The target is the ribosome maturation factor RimM from Gammaproteobacteria: MVADEILVGKISSVFGIKGWVKVFSYTQPREQIFNYTPWFLAKKDGGLKSIQVLDSRKQGKSLVARLEGIETRQQAEALIGAQIKIQRSQLPPLEPGEYYWHDLIGLKVEDLSHRSLGRIAEMMETGANDVMIVRDEGREMLIPWIRDQVVKKVDLAAGKVQVDWDPEY

The starting nanobody, numbered sequentially along its chain: QVQLQESGGGLVQAGGSLRLSCAASGNSSRPFYWGWYRQAPGKEREFVAGIYGPFPQYADSVKGRFTISRDNAKNTVYLQMNSLKPEDTAVYYCAAIDFRGRPLYWGQGTQVTVSS

Modelled complex:
Amino acid sequence: MVADEILVGKISSVFGIKGWVKVFSYTQPREQIFNYTPWFLAKKDGGLKSIQVLDSRKQGKSLVARLEGIETRQQAEALIGAQIKIQRSQLPPLEPGEYYWHDLIGLKVEDLSHRSLGRIAEMMETGANDVMIVRDEGREMLIPWIRDQVVKKVDLAAGKVQVDWDPEY
Amino acid sequence: QVQLQESGGGLVQAGGSLRLSCAASGNSSRPFYWGWYRQAPGKEREFVAGIYGPFPQYADSVKGRFTISRDNAKNTVYLQMNSLKPEDTAVYYCAAIDFRGRPLYWGQGTQVTVSS
């Protein structure tokens, strides 16, 4: 049960004098982070503090939130730099064959002969299928995430993905 | 840097056909991905068709009517548009990613107008 927690943002600064904080979101869209309540704020020692988001909004180009128990600027300042995590159970359920990018990063990529092509380092969008960037010893390869045609098997438990892809394509 | 030039747009009657082309030039490499996107007035740009290597992908709205293909020797992608409908009226944009490339490179667009 490794990685039951998912990093979705951080507290970037304070906003005002009543304990509001500015939030840097890693979600798409950025505002989606406010739909995952409660948040778990990561302490420097690796502990997590559960905290409810009591209110939130866009403020110009910034995202701001009011947090449970944080009522003064001094209290908000103590949270600057804290990572915002959620539990996996807080994510919406996915349709069969769908995967969160968080679950795909780091998987070993093998061809049909079980030869390693490297590991998924990044995912990117094209508006069509997603594309995995597979890295092996400084080399990068782009492989489209096309289920059944290219991606043949996804085994999250074994940490592997099997693909039918020709680097010459 | 990749430069993309679309061609083949124009006015056509409903039920008719057009073939769009997009050629890559400049310091281009063979693109990993080619895509066609379209934007009607007052609407957001939407995906139409794309191709990764030999694998085409289509938006549901054009499946069975449009065909994407590529010619690597000419560094060109095509969009064959059949059974055109007035709702296909839009500016069509070509886009590409090379094997090392970010961002998605865009053409300037070509107008397709489908009349009744």

All structures and binding effects here are computed, and none has been measured.

## Candidate 1

Q: What do the binder mutations p.Tyr52Lys and p.Phe99Trp together do to predicted affinity?

A: They lower it. In CDR2, Tyr52 hydrogen-bonds to the target's Thr126 and Asn129 backbone and lies against Val131, Pro144 and Ile146. In CDR3, Phe99 only grazes target Leu142 and Tyr169. The variant cannot be placed reliably. Lysine may suit the greasy site poorly, but the bulkier tryptophan could also be responsible. The starting design remains the parent sequence.

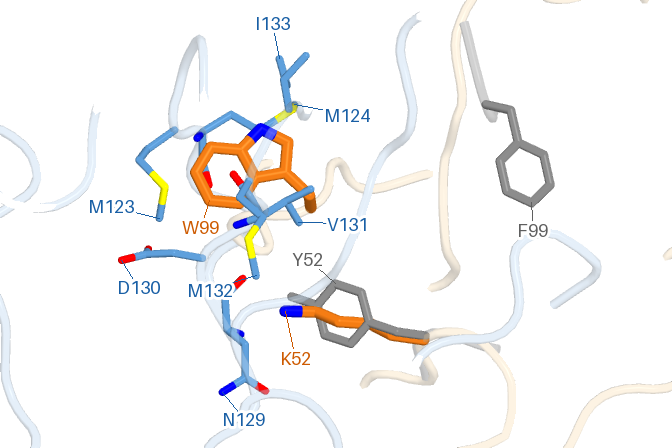
p.Tyr52Lys and p.Phe99Trp laid onto the earlier pose, with old side chains gray, new ones orange and target residues, including Met124, Asn129 and Val131, blue. In every panel, a dashed line is a polar contact in that particular model; the text follows the consensus of the predictions, so the two can differ.

## Candidate 2

Q: Should I prioritize p.Pro54Lys with p.Arg102Lys when choosing binders to make?

A: Yes, predicted binding rises. In CDR2, Lys54 rests on target Tyr169 as proline did. In CDR3, Lys102 gives up arginine's contacts with target Met124 and Ile133. Binder Tyr52 gains a hydrogen bond to target Asn129 and reaches Trp165, while binder Tyr33, Tyr37 and Phe47 lose contacts with target Thr126 and Gly127. CDR2 may be seated better, though neither mutation can be credited alone. Both enter the parent sequence.

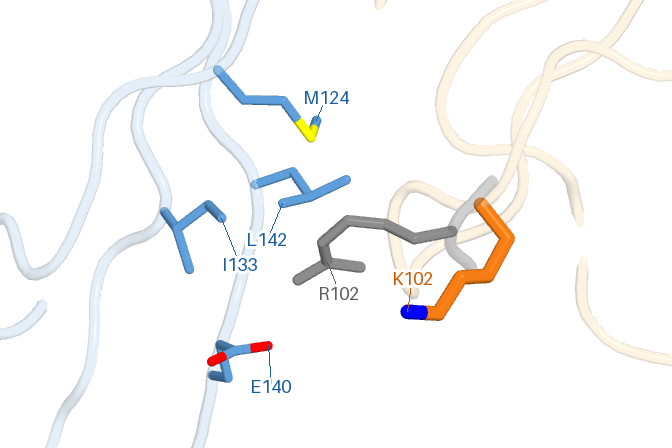
p.Arg102Lys with target Met124, Ile133, Glu140 and Leu142.

## Candidate 3

Q: Is p.Leu104Met expected to be affinity-enhancing or affinity-reducing?

A: It is expected to be strongly enhancing. Leu104 in CDR3 has no lasting hold on the target, whereas methionine settles against the target's Gly127 and Ala128. Binder Lys102 also picks up target Met124. A longer, unbranched side chain plausibly reaches these small loop residues more easily. Met104 is carried forward.

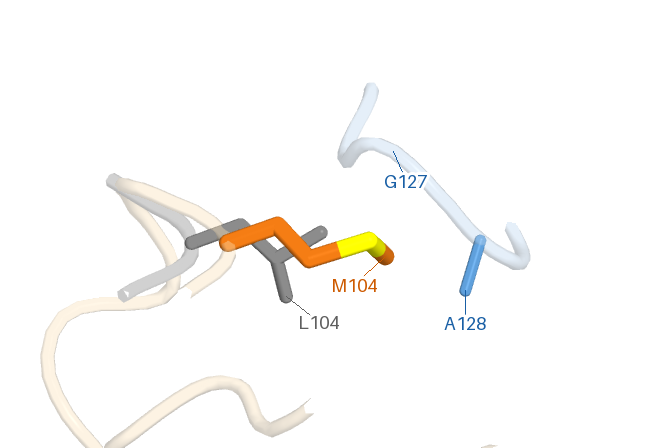
p.Leu104Met with target Gly127 and Ala128.

## Candidate 4

Q: Would p.Tyr52Phe hurt the binder's grip on the target?

A: Yes, it is predicted to weaken binding. Phenylalanine stays against the target's Asn129, Pro144 and Ile146 and adds Thr126, Ala128 and Val131, but loses Trp165 and the hydrogen bonds to Asn129. Binder Pro56 also loses its backbone hydrogen bond to target Gln149. The tyrosine hydroxyl probably helps position this CDR2 loop. The parent sequence keeps Tyr52.

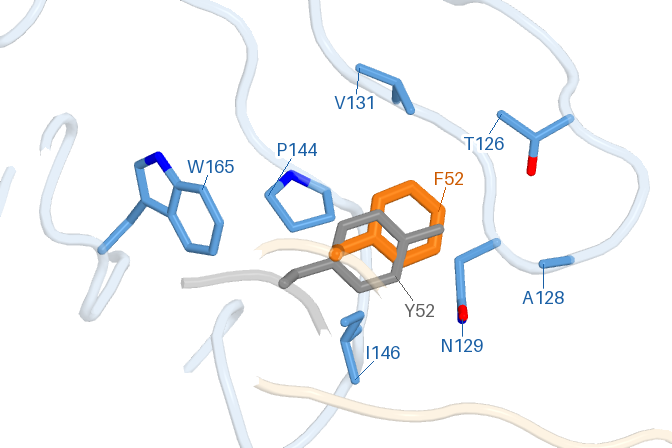
p.Tyr52Phe with target residues including Asn129, Pro144, Ile146 and Trp165.

## Candidate 5

Q: Is there any binding penalty from p.Pro56Val?

A: Yes, a large predicted penalty. The backbone of Pro56 in CDR2 hydrogen-bonds to target Gln149, while valine makes no stable contact. Binder Tyr52 loses a hydrogen bond to target Asn129 and its contact with Trp165, and binder Arg30 releases the backbone of target Glu168. Proline's rigid ring likely holds the loop in shape, so it is retained.

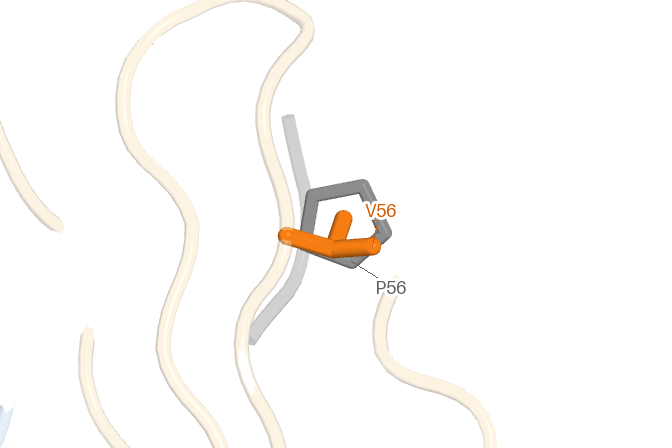
p.Pro56Val with the old binder laid onto the new pose and no target residue near enough to draw.

## Candidate 6

Q: What happens to binding when the binder carries p.Tyr52Phe and p.Phe55Ile?

A: Predicted binding stays about level. Position 52 again loses its hydrogen bonds to target Asn129. In CDR2, Phe55 covers target Gln149, Val150, Asp164 and Trp165, whereas the smaller isoleucine meets Ile146 and Gln149. Since p.Tyr52Phe alone is unfavorable, isoleucine seems to compensate, although the contacts do not show how. The parent sequence is unchanged.

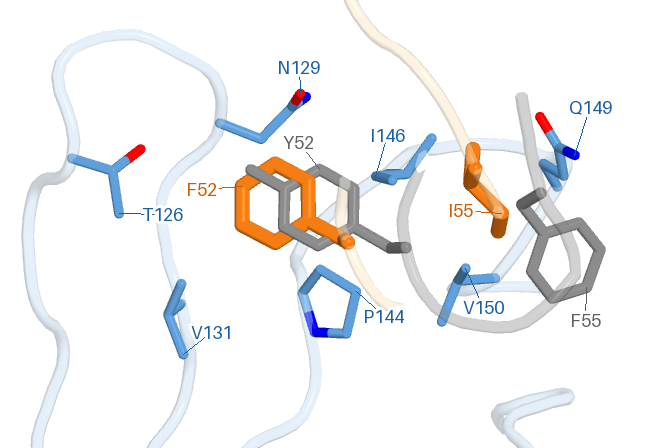
p.Tyr52Phe and p.Phe55Ile with target residues including Asn129, Ile146, Gln149 and Val150.

## Candidate 7

Q: Can you tell me what p.Phe99Ala does to predicted affinity?

A: It leaves it about the same. Phenylalanine and alanine at this CDR3 position both merely brush target Leu142, so the ring appears to contribute little. The mutation is not adopted.

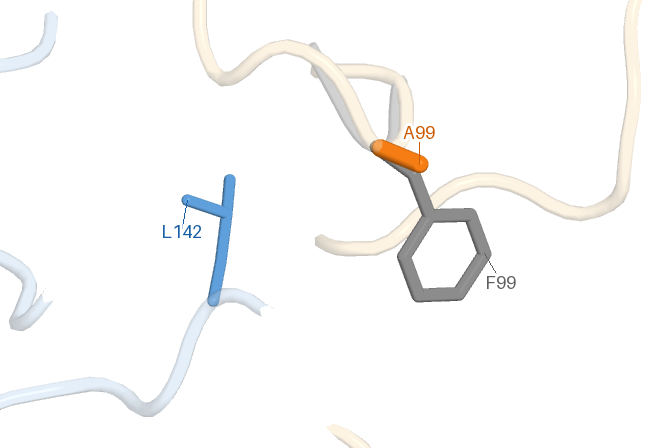
p.Phe99Ala with target Leu142.

## Candidate 8

Q: Does p.Gly53Asn deserve priority among the binders I might make?

A: Yes, modelled binding rises. Gly53 in CDR2 scarcely reaches the target's Trp165 and Tyr169. Asparagine lies against both and hydrogen-bonds to the Asp166 backbone. Binder Lys54 now forms a salt bridge with target Asp164, and framework Arg70 meets target Tyr169, although binder Gln57 leaves target Ile146. A compact amide seems to fill a gap while supplying a polar partner for the backbone. Asn53 joins the parent sequence.

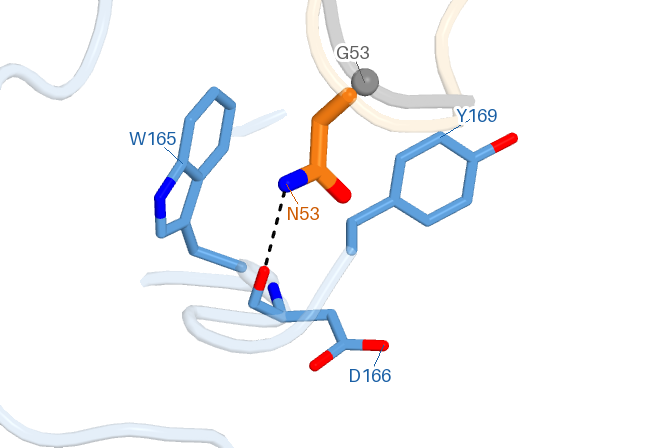
p.Gly53Asn with target Trp165, Asp166 and Tyr169.

## Candidate 9

Q: With Asn53 in place, is p.Phe99Ala expected to enhance or reduce affinity?

A: It is expected to do neither. Either side chain still only skims target Leu142, which again suggests that the ring is dispensable. The parent sequence stays as it is.

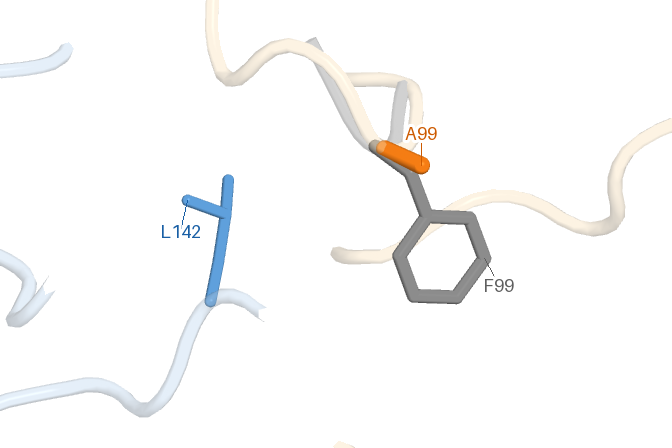
p.Phe99Ala beside target Leu142.

## Candidate 10

Q: Would p.Ile97Leu loosen the binder's hold?

A: Yes, predicted binding weakens sharply. Ile97 in CDR3 only lightly touches the target's Thr126, Gly127 and Ala128, yet the leucine variant has no dependable pose. Such faint contacts do not explain the loss. Isoleucine's branching next to the backbone may support the shape of CDR3. Ile97 stays.

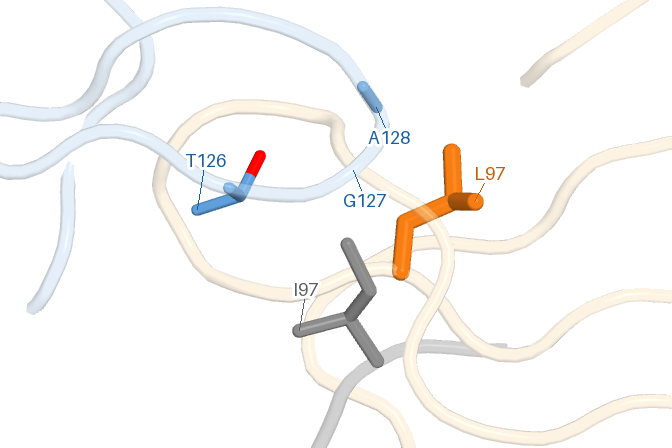
p.Ile97Leu laid onto the earlier pose, with target Thr126, Gly127 and Ala128.

## Candidate 11

Q: Any binding penalty from p.Tyr33Leu?

A: Yes, the computed penalty is large. Tyr33 in CDR1 rests on target Ala128, and leucine loses that contact. Binder Tyr52 also lets go of the target's Asn129 backbone, Pro56 of target Gln149, and Met104 of target Gly127. The broad ring may both cover the target loop and brace neighboring binder residues. The parent sequence keeps it.

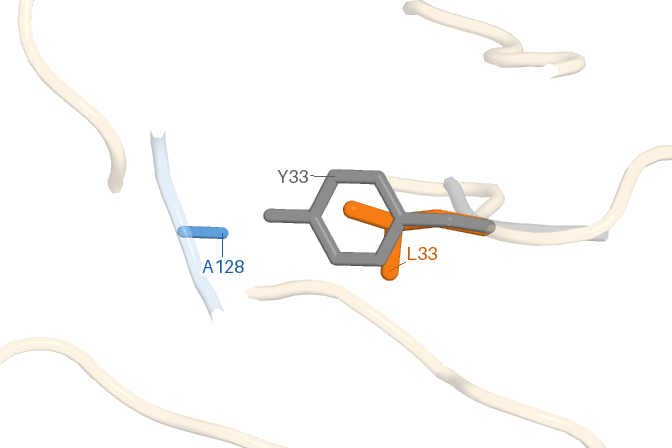
p.Tyr33Leu with target Ala128.

## Candidate 12

Q: What happens to binding with the reversion p.Met104Leu?

A: Predicted binding deteriorates. Leucine touches target Gly127 but misses Ala128, while methionine spans both. This agrees with the earlier inference that reach and flexibility matter here. Met104 remains.

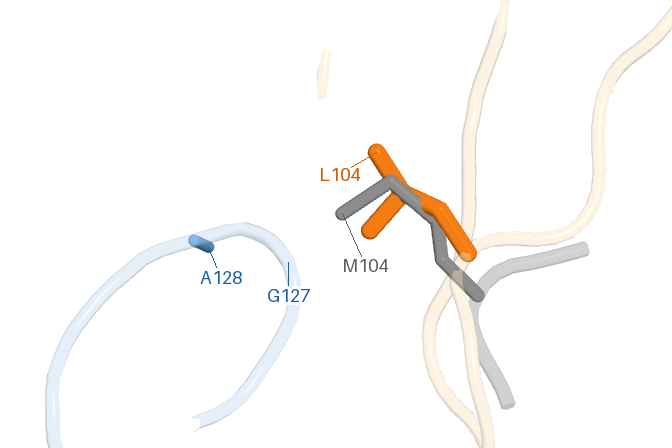
p.Met104Leu with target Gly127 and Ala128.

## Candidate 13

Q: What do p.Arg30Gly and p.Tyr52Phe do to modelled affinity?

A: They lower it greatly. In this parent sequence, Arg30 in CDR1 has no consistent target contact, and glycine has none either. Phe52 lacks the hydrogen bonds to target Asn129, and the binder shifts. Its Asn53 loses target Trp165 and Asp166, and Lys54 loses the salt bridge to target Asp164. Glycine could loosen CDR1, but its effect cannot be separated from the missing hydroxyl. Neither mutation is kept.

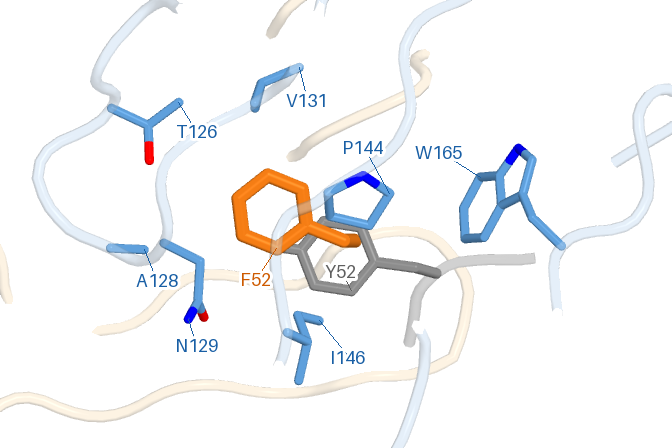
p.Tyr52Phe with target residues including Thr126, Asn129, Pro144 and Trp165.

## Candidate 14

Q: Should I prioritize p.Pro31Ile with p.Tyr52Phe?

A: No, predicted binding falls steeply. Neither proline nor isoleucine at this CDR1 position engages the target steadily. The hydrogen bonds from position 52 to target Asn129 disappear, as do the links from binder Lys54 and Phe55 to target Asp164. A new salt bridge between binder Arg30 and target Glu168 apparently cannot make up for them. Losing proline's stiffness may add to the cost, though it is not tested alone. The parent sequence stands.

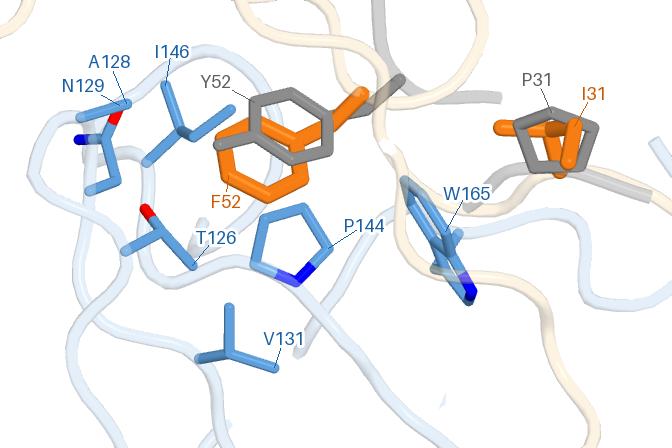
p.Tyr52Phe and p.Pro31Ile with target residues including Asn129, Val131 and Ile146.

## Candidate 15

Q: Is p.Tyr52Phe with p.Ile97Leu expected to enhance or reduce affinity?

A: It is expected to be strongly reducing. Phe52 keeps target Pro144, Ile146 and Trp165 but loses Asn129 entirely, and Leu97 lacks even isoleucine's light touch on the target loop. The binder moves, taking its Phe32 off target Val131 and Ile143 and its Tyr33 off target Ala128. Each mutation is unfavorable alone, so both may contribute. Neither is carried forward.

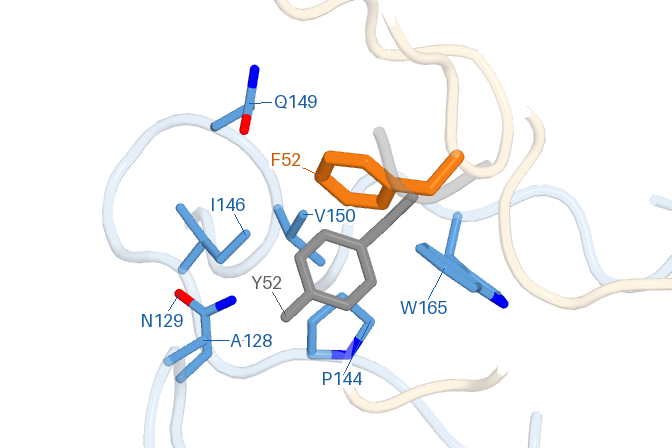
p.Tyr52Phe with target residues including Asn129, Pro144, Ile146 and Trp165.

## Candidate 16

Q: Would p.Phe32Val with p.Gly101Leu hurt the binder's grip?

A: Yes, modelled binding is much weaker. Phe32 in CDR1 covers the target's hydrophobic Val131, Leu142, Ile143, Pro144 and Trp165, of which valine retains only Leu142 and Trp165. In CDR3, Gly101 hardly meets the target, while leucine reaches target Ile133. Binder Tyr52 also trades its hydrogen bond to the target's Asn129 backbone for one to Thr126. An underfilled hydrophobic patch is a plausible cause, but replacing glycine could also strain CDR3. Both mutations are set aside.

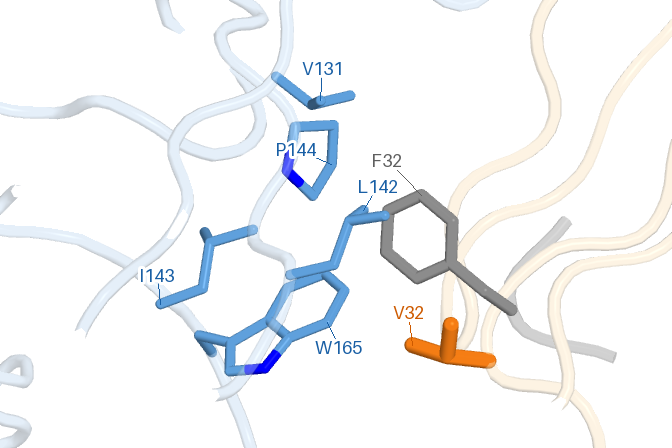
p.Phe32Val with target Val131, Leu142, Ile143, Pro144 and Trp165.

## The best design

Candidate 8 is the best overall, carrying p.Gly53Asn, p.Pro54Lys, p.Arg102Lys and p.Leu104Met. It is predicted to bind far better than the starting nanobody, with moderate confidence in the modelled interface.

Its sequence: QVQLQESGGGLVQAGGSLRLSCAASGNSSRPFYWGWYRQAPGKEREFVAGIYNKFPQYADSVKGRFTISRDNAKNTVYLQMNSLKPEDTAVYYCAAIDFRGKPMYWGQGTQVTVSS

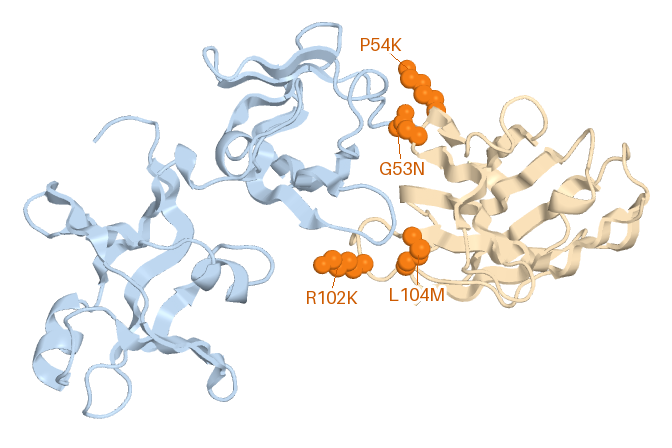
The whole final complex, with the target pale blue, the binder pale orange and side chains that differ from the start as orange spheres.

## What RimM wants from a binder

The predictions favor aromatic rings in CDR1: binder Phe32 on the hydrophobic patch around target Leu142 and Trp165, and Tyr33 on target Ala128. In CDR3, they favor a long, flexible Met104 across target Gly127 and Ala128, with Ile97 preserved. Position 99 tolerates alanine.

In CDR2, they favor packing combined with polar contacts. Binder Tyr52 hydrogen-bonds to target Asn129, the small amide of Asn53 meets the target's Asp166 backbone, and the positive Lys54 pairs with target Asp164. Hydrophobic Phe55 lies on target Val150 and Trp165, and rigid Pro56 presents its backbone to target Gln149.

The predictions argue against leucine at binder positions 33, 97 and 104, valine at 56, and removing the Tyr52 hydroxyl, which is tolerated only alongside Ile55. Shrinking Phe32 also looks risky, though it is tested only in combination. Even swaps between similar hydrophobic side chains can carry a large predicted cost on this surface.